A tryptophan flanked by methionine, phenylalanine and arginine side chains marked the largely helical binding site on the target, a transmembrane protein from Rhizobiaceae. All structures and binding effects described here were predicted by computation, not measured in a laboratory.

Target sequence: MIIKFDPHQMNAMLREDDDFVDYFTKEIMPRHLPSFANMAASPQAAEMTRWGRRYAEHFGFSDPVYQIHFVVLMWRIGPDFFLFEPYRTILEDRDQSEKQRMERCNLEPTMAQEGQAIARSKNDYWFPQYMRNNMLGVPYDDIEEQYLAEIEGKKGDAQ

Starting minibinder, 65 residues: DFDDFSKEEQFLLITFFRLKLYTREGGMSKEELRKQYEKKMKENPNVSPKFKEYMDKQVEEFINE

Predicted structure:
Amino acid sequence: MIIKFDPHQMNAMLREDDDFVDYFTKEIMPRHLPSFANMAASPQAAEMTRWGRRYAEHFGFSDPVYQIHFVVLMWRIGPDFFLFEPYRTILEDRDQSEKQRMERCNLEPTMAQEGQAIARSKNDYWFPQYMRNNMLGVPYDDIEEQYLAEIEGKKGDAQ
Amino acid sequence: DFDDFSKEEQFLLITFFRLKLYTREGGMSKEELRKQYEKKMKENPNVSPKFKEYMDKQVEEFINE
Repeated sequence: MIIKFDPHQMNAMLREDDDFVDYFTKEIMPRHLPSFANMAASPQAAEMTRWGRRYAEHFGFSDPVYQIHFVVLMWRIGPDFFLFEPYRTILEDRDQSEKQRMERCNLEPTMAQEGQAIARSKNDYWFPQYMRNNMLGVPYDDIEEQYLAEIEGKKGDAQ
Repeated sequence: DFDDFSKEEQFLLITFFRLKLYTREGGMSKEELRKQYEKKMKENPNVSPKFKEYMDKQVEEFINE
């Protein structure tokens, strides 16, 4: 389903994390993730979605529209969906735009690939501190450290 | 009611909803979904009786649709 936005209005509306999360849980989840809609009011769903934005930013998604699509995949497939093929190869192809990479993530996976990602995903990985794992080997264990550094010290270091 | 469950129970519920959607899309059979559910319950024996009753009902209703 395509959501119509004025791009400038959308960026202003969703700049702050609280506004992004509120929009996602109140508008996106009921419309595009209806199976999850009754959990959208939970503080846990909000926190998970907030971390989801950080994951999207890590993969170079800066436009809130594509950040929303990224987080939708985290809800539908798994918070670690980007560890599994073909999602991993698509998202690592930084020569392509965020629009192209997100379109490919929605079109290229087969049902079998989607199903393997769902079956293997671990919801602990909504929270980056649990992403550390020998099997994963992992750029993703840095997301929490980067996020906490950004919250605690980003602009404060320039004081 | 989602908030009535523990974090582990909430994660199991989220996983079930993903499998349900996948099954509706034709990705697996309802019999395969039941096997996955039974495996998840064996792997998580410490879920509350309330949660297990809720999940058993959800799975039963879906399989019998």

Each trial applied one or more swaps to the template, the best design up to that point, and was compared with it.

## Trial 1: M28L

The binder's loop residue Met28 had no stable contact with the target. In our computational screen, M28L was predicted to weaken binding. Leu28 found no partner either, so the loss of binder Asp3's hydrogen bond to target Ser42 was presumably indirect.

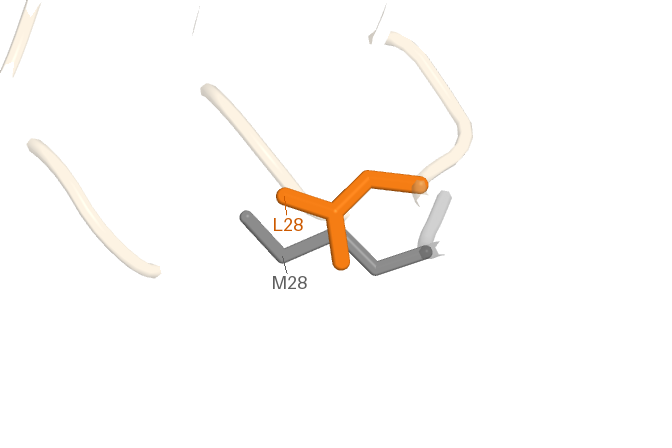
M28L, with the old side chain gray and the new orange; target residues, blue in other close-ups, are too distant to appear. These views use one predicted model apiece and draw its polar contacts as dashes; the text follows the consensus of the predictions, so the two can differ.

## Trial 2: D3Y/E25M

The binder's loop residue Asp3 hydrogen-bonded to target Ser42, and Glu25, in its first helix, formed a salt bridge with target Arg76. Predicted binding under D3Y/E25M was impaired. Tyr3 lay against target Ala41, Ser42 and Pro43, and Met25 against target Met111, apparently poor compensation for the polar links.

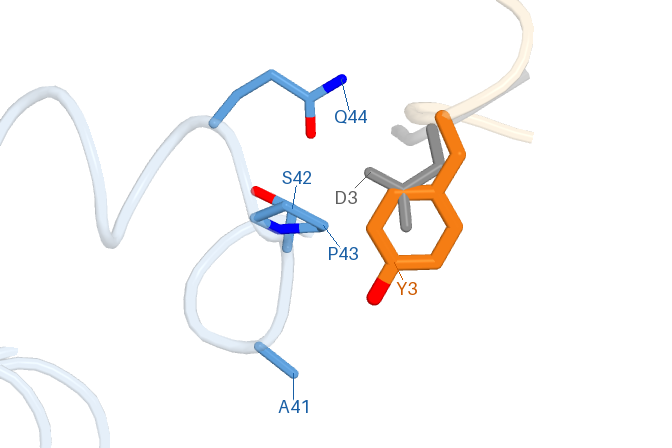
D3Y beside target Ala41, Ser42 and Pro43.

## Trial 3: F2L/L21H

In the binder's opening loop, Phe2 rested on target Met39 and Ser42, while first-helix Leu21 grazed target Arg76. All told, the F2L/L21H variant was predicted to bind far more weakly. It could not be placed reliably, leaving each swap's role unresolved.

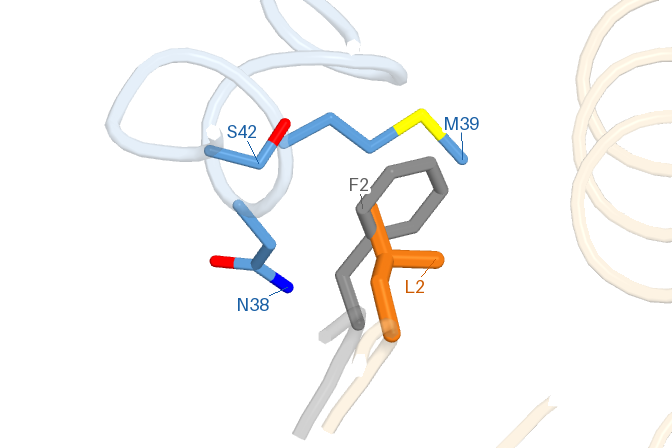
F2L beside target Asn38, Met39 and Ser42.

## Trial 4: F11V/R18Y

On the binder's first helix, Phe11 contacted target Met48, Asn123 and Asp124. Binder Arg18 lay along target Trp75, Arg76 and Ile77, hydrogen-bonding to Asn123 and the backbone of Met74 and Trp75. Once F11V/R18Y was introduced, the modelled interaction weakened sharply. No dependable complex emerged, and lost packing, lost hydrogen bonds or both could have been responsible.

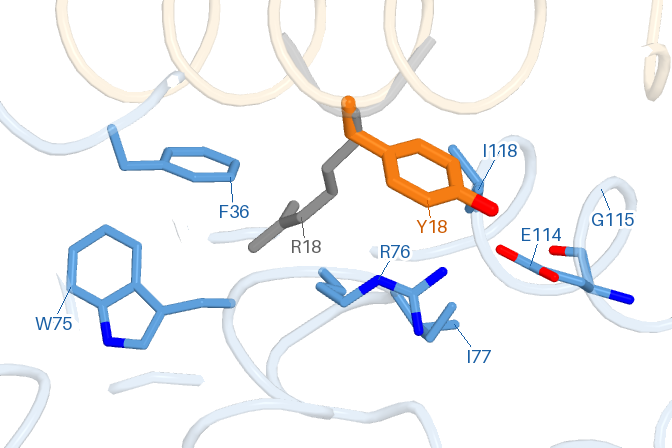
R18Y, overlaid on the earlier pose, near target Trp75, Arg76 and Ile77.

## Trial 5: R18G

This swap removed only binder Arg18's side chain, which reached the target backbone at Met74 and Trp75. In our screen, R18G was predicted to weaken binding greatly. The binder's position became uncertain, plausibly because glycine cannot make those bonds and also destabilizes helices.

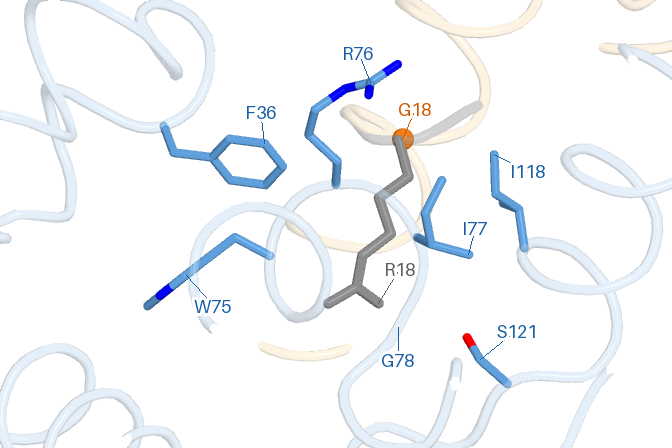
R18G, overlaid on the earlier pose, near target Phe36, Trp75 and Arg76.

## Trial 6: R18E

Binder Arg18, a hydrogen-bond donor to the target backbone, was exchanged for an acid. Computed binding under R18E was severely impaired. No reliable arrangement was found, perhaps because a carboxylate cannot donate hydrogen bonds to backbone carbonyls.

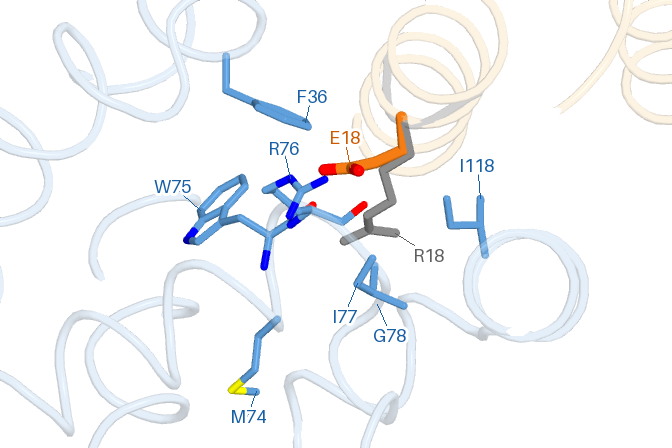
R18E, overlaid on the earlier pose, near target Met74, Trp75 and Arg76.

## Trial 7: R18Q

A neutral amide replaced binder Arg18 opposite target Met74, Trp75 and Asn123. All told, the R18Q variant was predicted to bind more strongly, and it became the template. Gln18 kept the hydrogen bonds to Asn123 and the Trp75 backbone, though not to Met74. The site seemed to require a donor more than a positive charge.

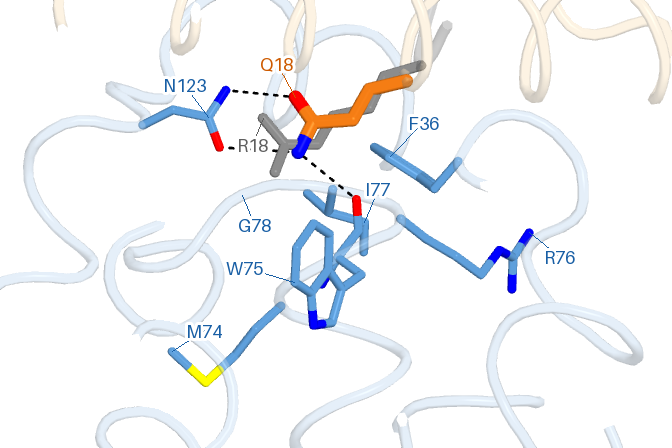
R18Q beside target Met74, Trp75 and Asn123.

## Trial 8: I14V/G27V

The binder's first-helix Ile14 nestled among target Phe36, Met39, Met48 and Asn123, and its loop residue Gly27 skimmed target Met111. Once I14V/G27V was introduced, the predicted interaction weakened greatly. Val14 traded target Phe36 for Trp75, Val27 pressed against Met111, and binder Tyr22 lost its hydrogen bond to the Met111 backbone. Either a less filled pocket or crowding near Met111 might explain this.

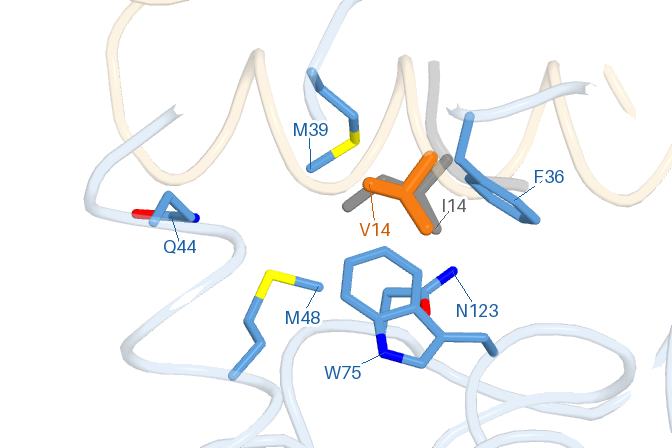
I14V among target Phe36, Met39, Met48 and Trp75.

## Trial 9: Q36A

Gln36, in the binder's second helix, only brushed target Ala119. In our screen, Q36A was predicted to leave binding essentially unchanged, and it was not retained. Ala36 made no lasting contact, suggesting that the original one mattered little.

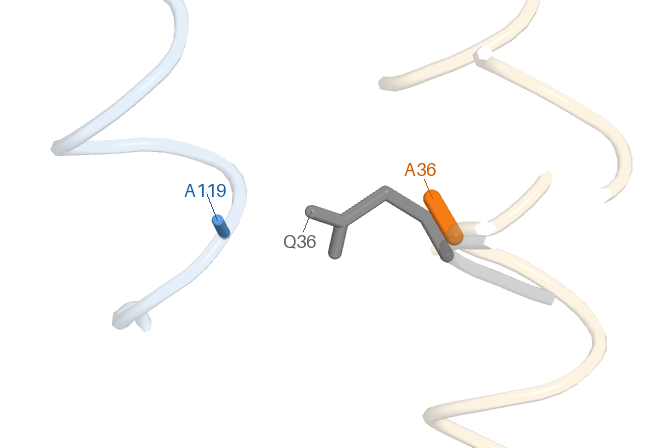
Q36A beside target Ala119.

## Trial 10: F17M/G27W

The binder's first-helix Phe17 covered target Ser35, Phe36 and Met39, and its Gly27 just reached target Met111. Modelled binding under F17M/G27W was severely impaired, and no trustworthy structure resulted. Bulk at binder position 27 may have been unwelcome, as in trial 8, but neither trial isolated it.

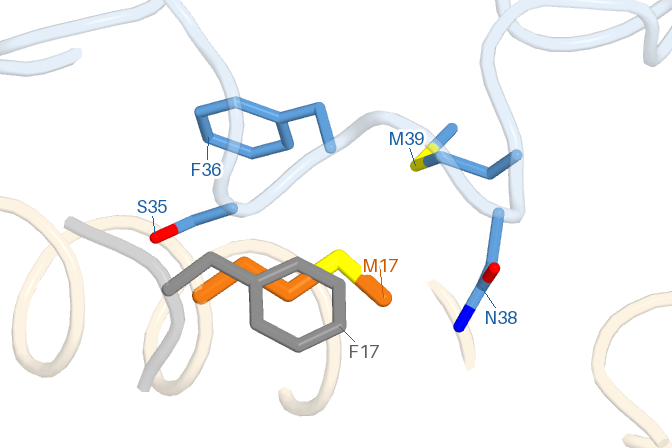
F17M beside target Ser35, Phe36 and Met39.

## Trial 11: K7L/L21N

In the binder's first helix, Lys7 lightly touched target Gln44 and Phe127, and Leu21 leaned on target Arg76. All told, the K7L/L21N variant was predicted to bind more strongly, and both swaps entered the template. Leu7 stayed peripheral, Asn21 hydrogen-bonded to target Ser35, and binder Phe11 and Ile14 regained target Met48 and Trp75, respectively. The new bond may have helped, although neither swap was tested alone.

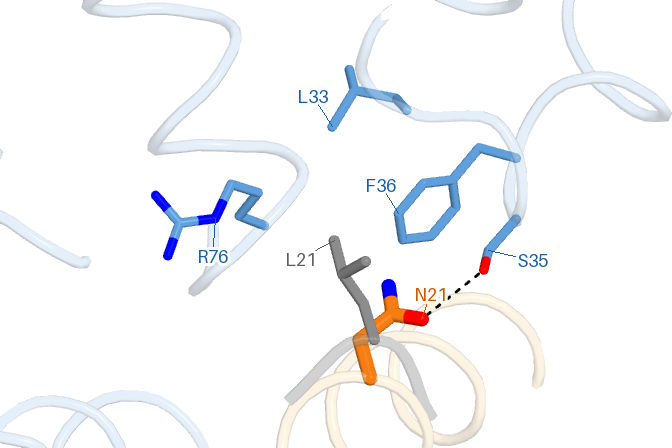
L21N beside target Ser35, Phe36 and Arg76.

## Trial 12: N21T

Binder Asn21 shared a hydrogen bond with target Ser35. Once N21T was introduced, the modelled interaction persisted at similar strength, and the template kept asparagine. Thr21 made the same bond, so either small polar side chain appeared to suffice.

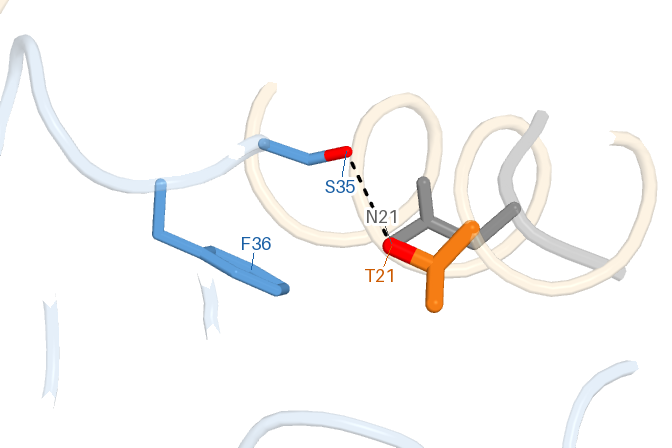
N21T beside target Ser35 and Phe36.

## Trial 13: L7I

Binder Leu7 made glancing contact with target Gln44, Phe127 and Tyr130. In our screen, L7I was predicted to leave binding about the same, and leucine stayed. Ile7 still grazed Gln44 and Phe127, probably too loosely for branching to matter.

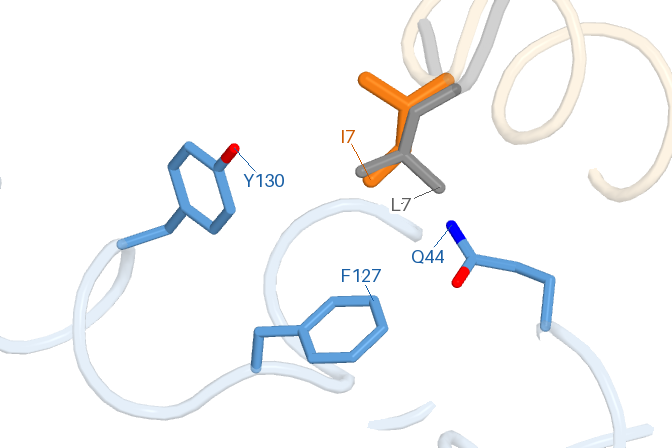
L7I beside target Gln44, Phe127 and Tyr130.

## Trial 14: D3V

Binder Asp3 sat against target Ser42 and hydrogen-bonded to it. Predicted binding under D3V was preserved, and the template was unchanged. Val3 touched Ser42 without the hydrogen bond, which therefore seemed dispensable.

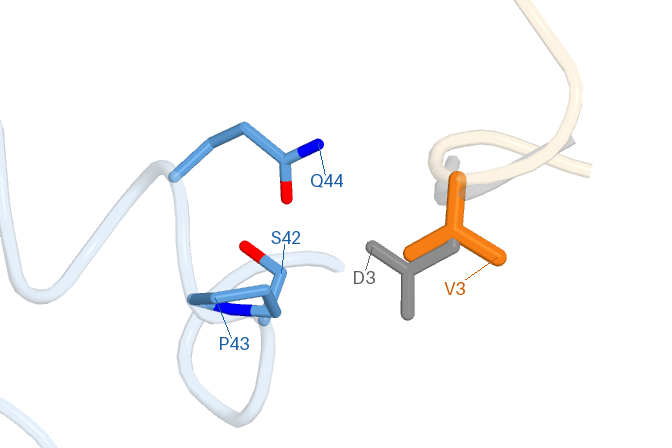
D3V beside target Ser42, Pro43 and Gln44.

## Trial 15: F11L/Q18F

Binder Phe11 met target Met48, Asn123, Asp124 and Phe127, while binder Gln18 hydrogen-bonded to target Asn123 and the Trp75 backbone. All told, the F11L/Q18F variant was predicted to bind far more weakly. Its placement was unresolved. Phenylalanine's lack of a side-chain donor fitted the earlier pattern at position 18, though F11L may also have contributed.

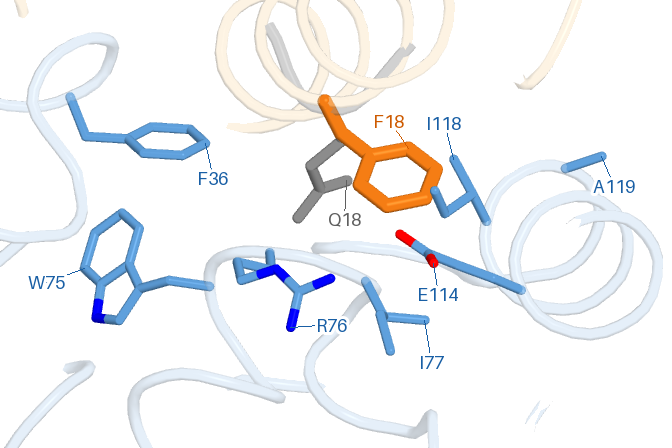
Q18F, overlaid on the earlier pose, near target Phe36, Trp75 and Arg76.

## Trial 16: F17E

The ring of binder Phe17 lay across target Ser35, Phe36 and Met39. Once F17E was introduced, the predicted interaction strengthened, and the swap joined the template. Glu17 retained only Phe36, while Lys40, in the binder's second helix, gained a hydrogen bond to the backbone of target Ala119. The binder may have settled differently, since the local contacts did not explain the gain.

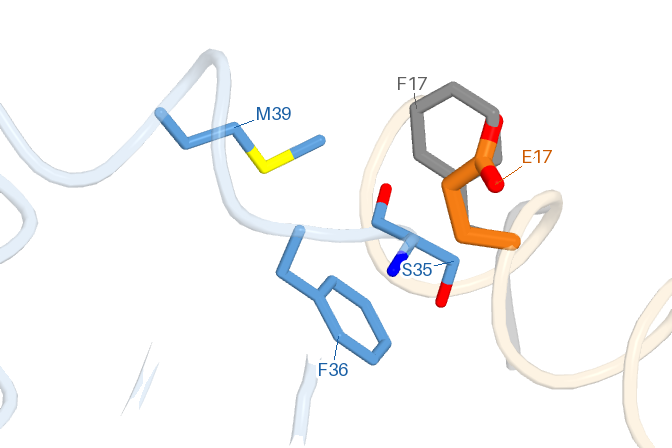
F17E beside target Ser35, Phe36 and Met39.

## Trial 17: I14M/K40W

Binder Ile14 sat among target Phe36, Met39, Met48, Trp75 and Trp126, and binder Lys40 bonded to target Ala119. In our screen, I14M/K40W was predicted to weaken binding greatly. Met14 exchanged target Phe36 for Asn123, and Trp40 had no consistent partner. Losing Phe36 echoed trial 8, but the missing Ala119 bond could also have mattered.

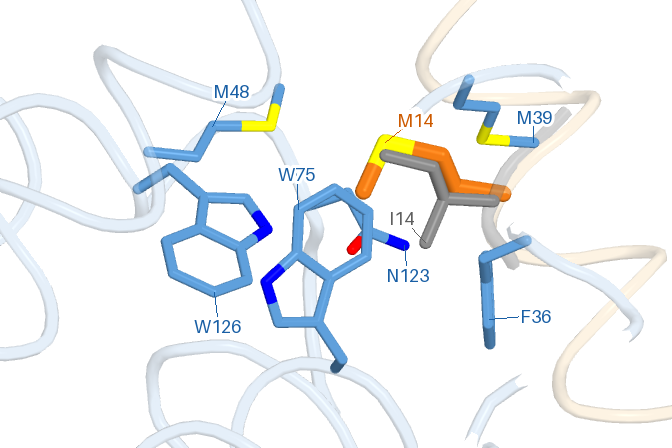
I14M among target Phe36, Met48, Trp75 and Trp126.

## Trial 18: Q10E

Gln10, in the binder's first helix, rested against target Gln44. Computed binding under Q10E was impaired. Glu10 scarcely reached Gln44, and binder Phe2 and Asp3 let go of target Ser42, suggesting that the charge disturbed this end of the interface.

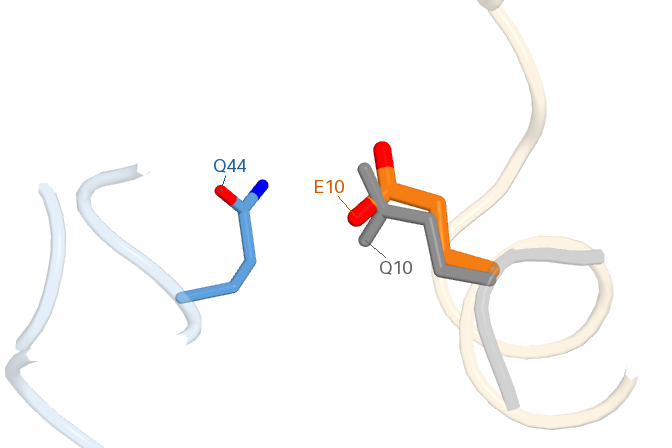
Q10E beside target Gln44.

## Trial 19: F2R/E8W

Binder Phe2 contacted target Met39 and Ser42, whereas Glu8, in the binder's first helix, had no regular partner. All told, the F2R/E8W variant was predicted to bind more weakly. Trp8 gained target Asn123, Asp124 and Phe127, but Arg2 merely brushed target Asn38 and Met39, and binder Asp3 left Ser42. Loosening the loop possibly outweighed the added packing.

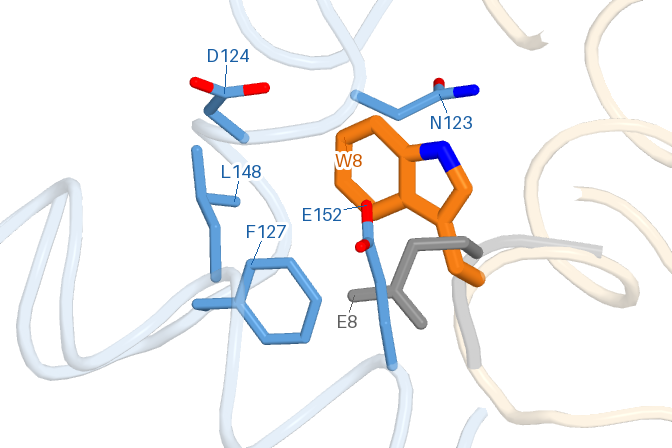
E8W, with the old binder overlaid on the new pose, near target Asn123, Asp124 and Phe127.

## The resulting design

The best design carried K7L/F17E/R18Q/L21N. It had a confidently modelled interface and was predicted to bind far better than the start.

Final sequence: DFDDFSLEEQFLLITFEQLKNYTREGGMSKEELRKQYEKKMKENPNVSPKFKEYMDKQVEEFINE

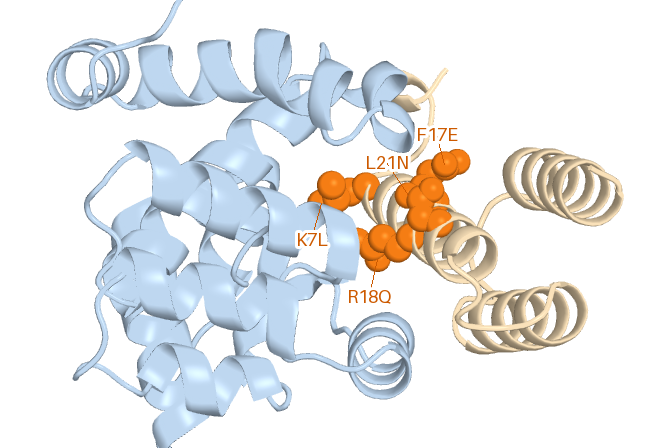
The final complex, with the target pale blue, the binder pale orange and the changed side chains as orange spheres.

The predictions favored an interface carried by the binder's first helix. The clearest preference was at position 18, for a flexible hydrogen-bond donor to the backbone of target Trp75, with glutamine ahead of arginine. Binder Phe11 and Ile14 supplied hydrophobic packing around target Met48 and Trp126, and every variant altering them fared far worse, though always alongside another swap. Glutamate was preferred to phenylalanine at position 17, and a small polar residue at 21 suited target Ser35. Binder Thr15, Leu19 and Tyr22 engaged target Asn123, Ile118 and Met111, respectively, but were never varied.

Binder positions 3, 7 and 36 tolerated modest changes. The predictions argued against glycine or glutamate at 18, glutamate at 10 and leucine at 28. Less certainly, because the swaps came in pairs, they also disfavored aromatic rings at 18, bulk at 27 and replacement of Phe2.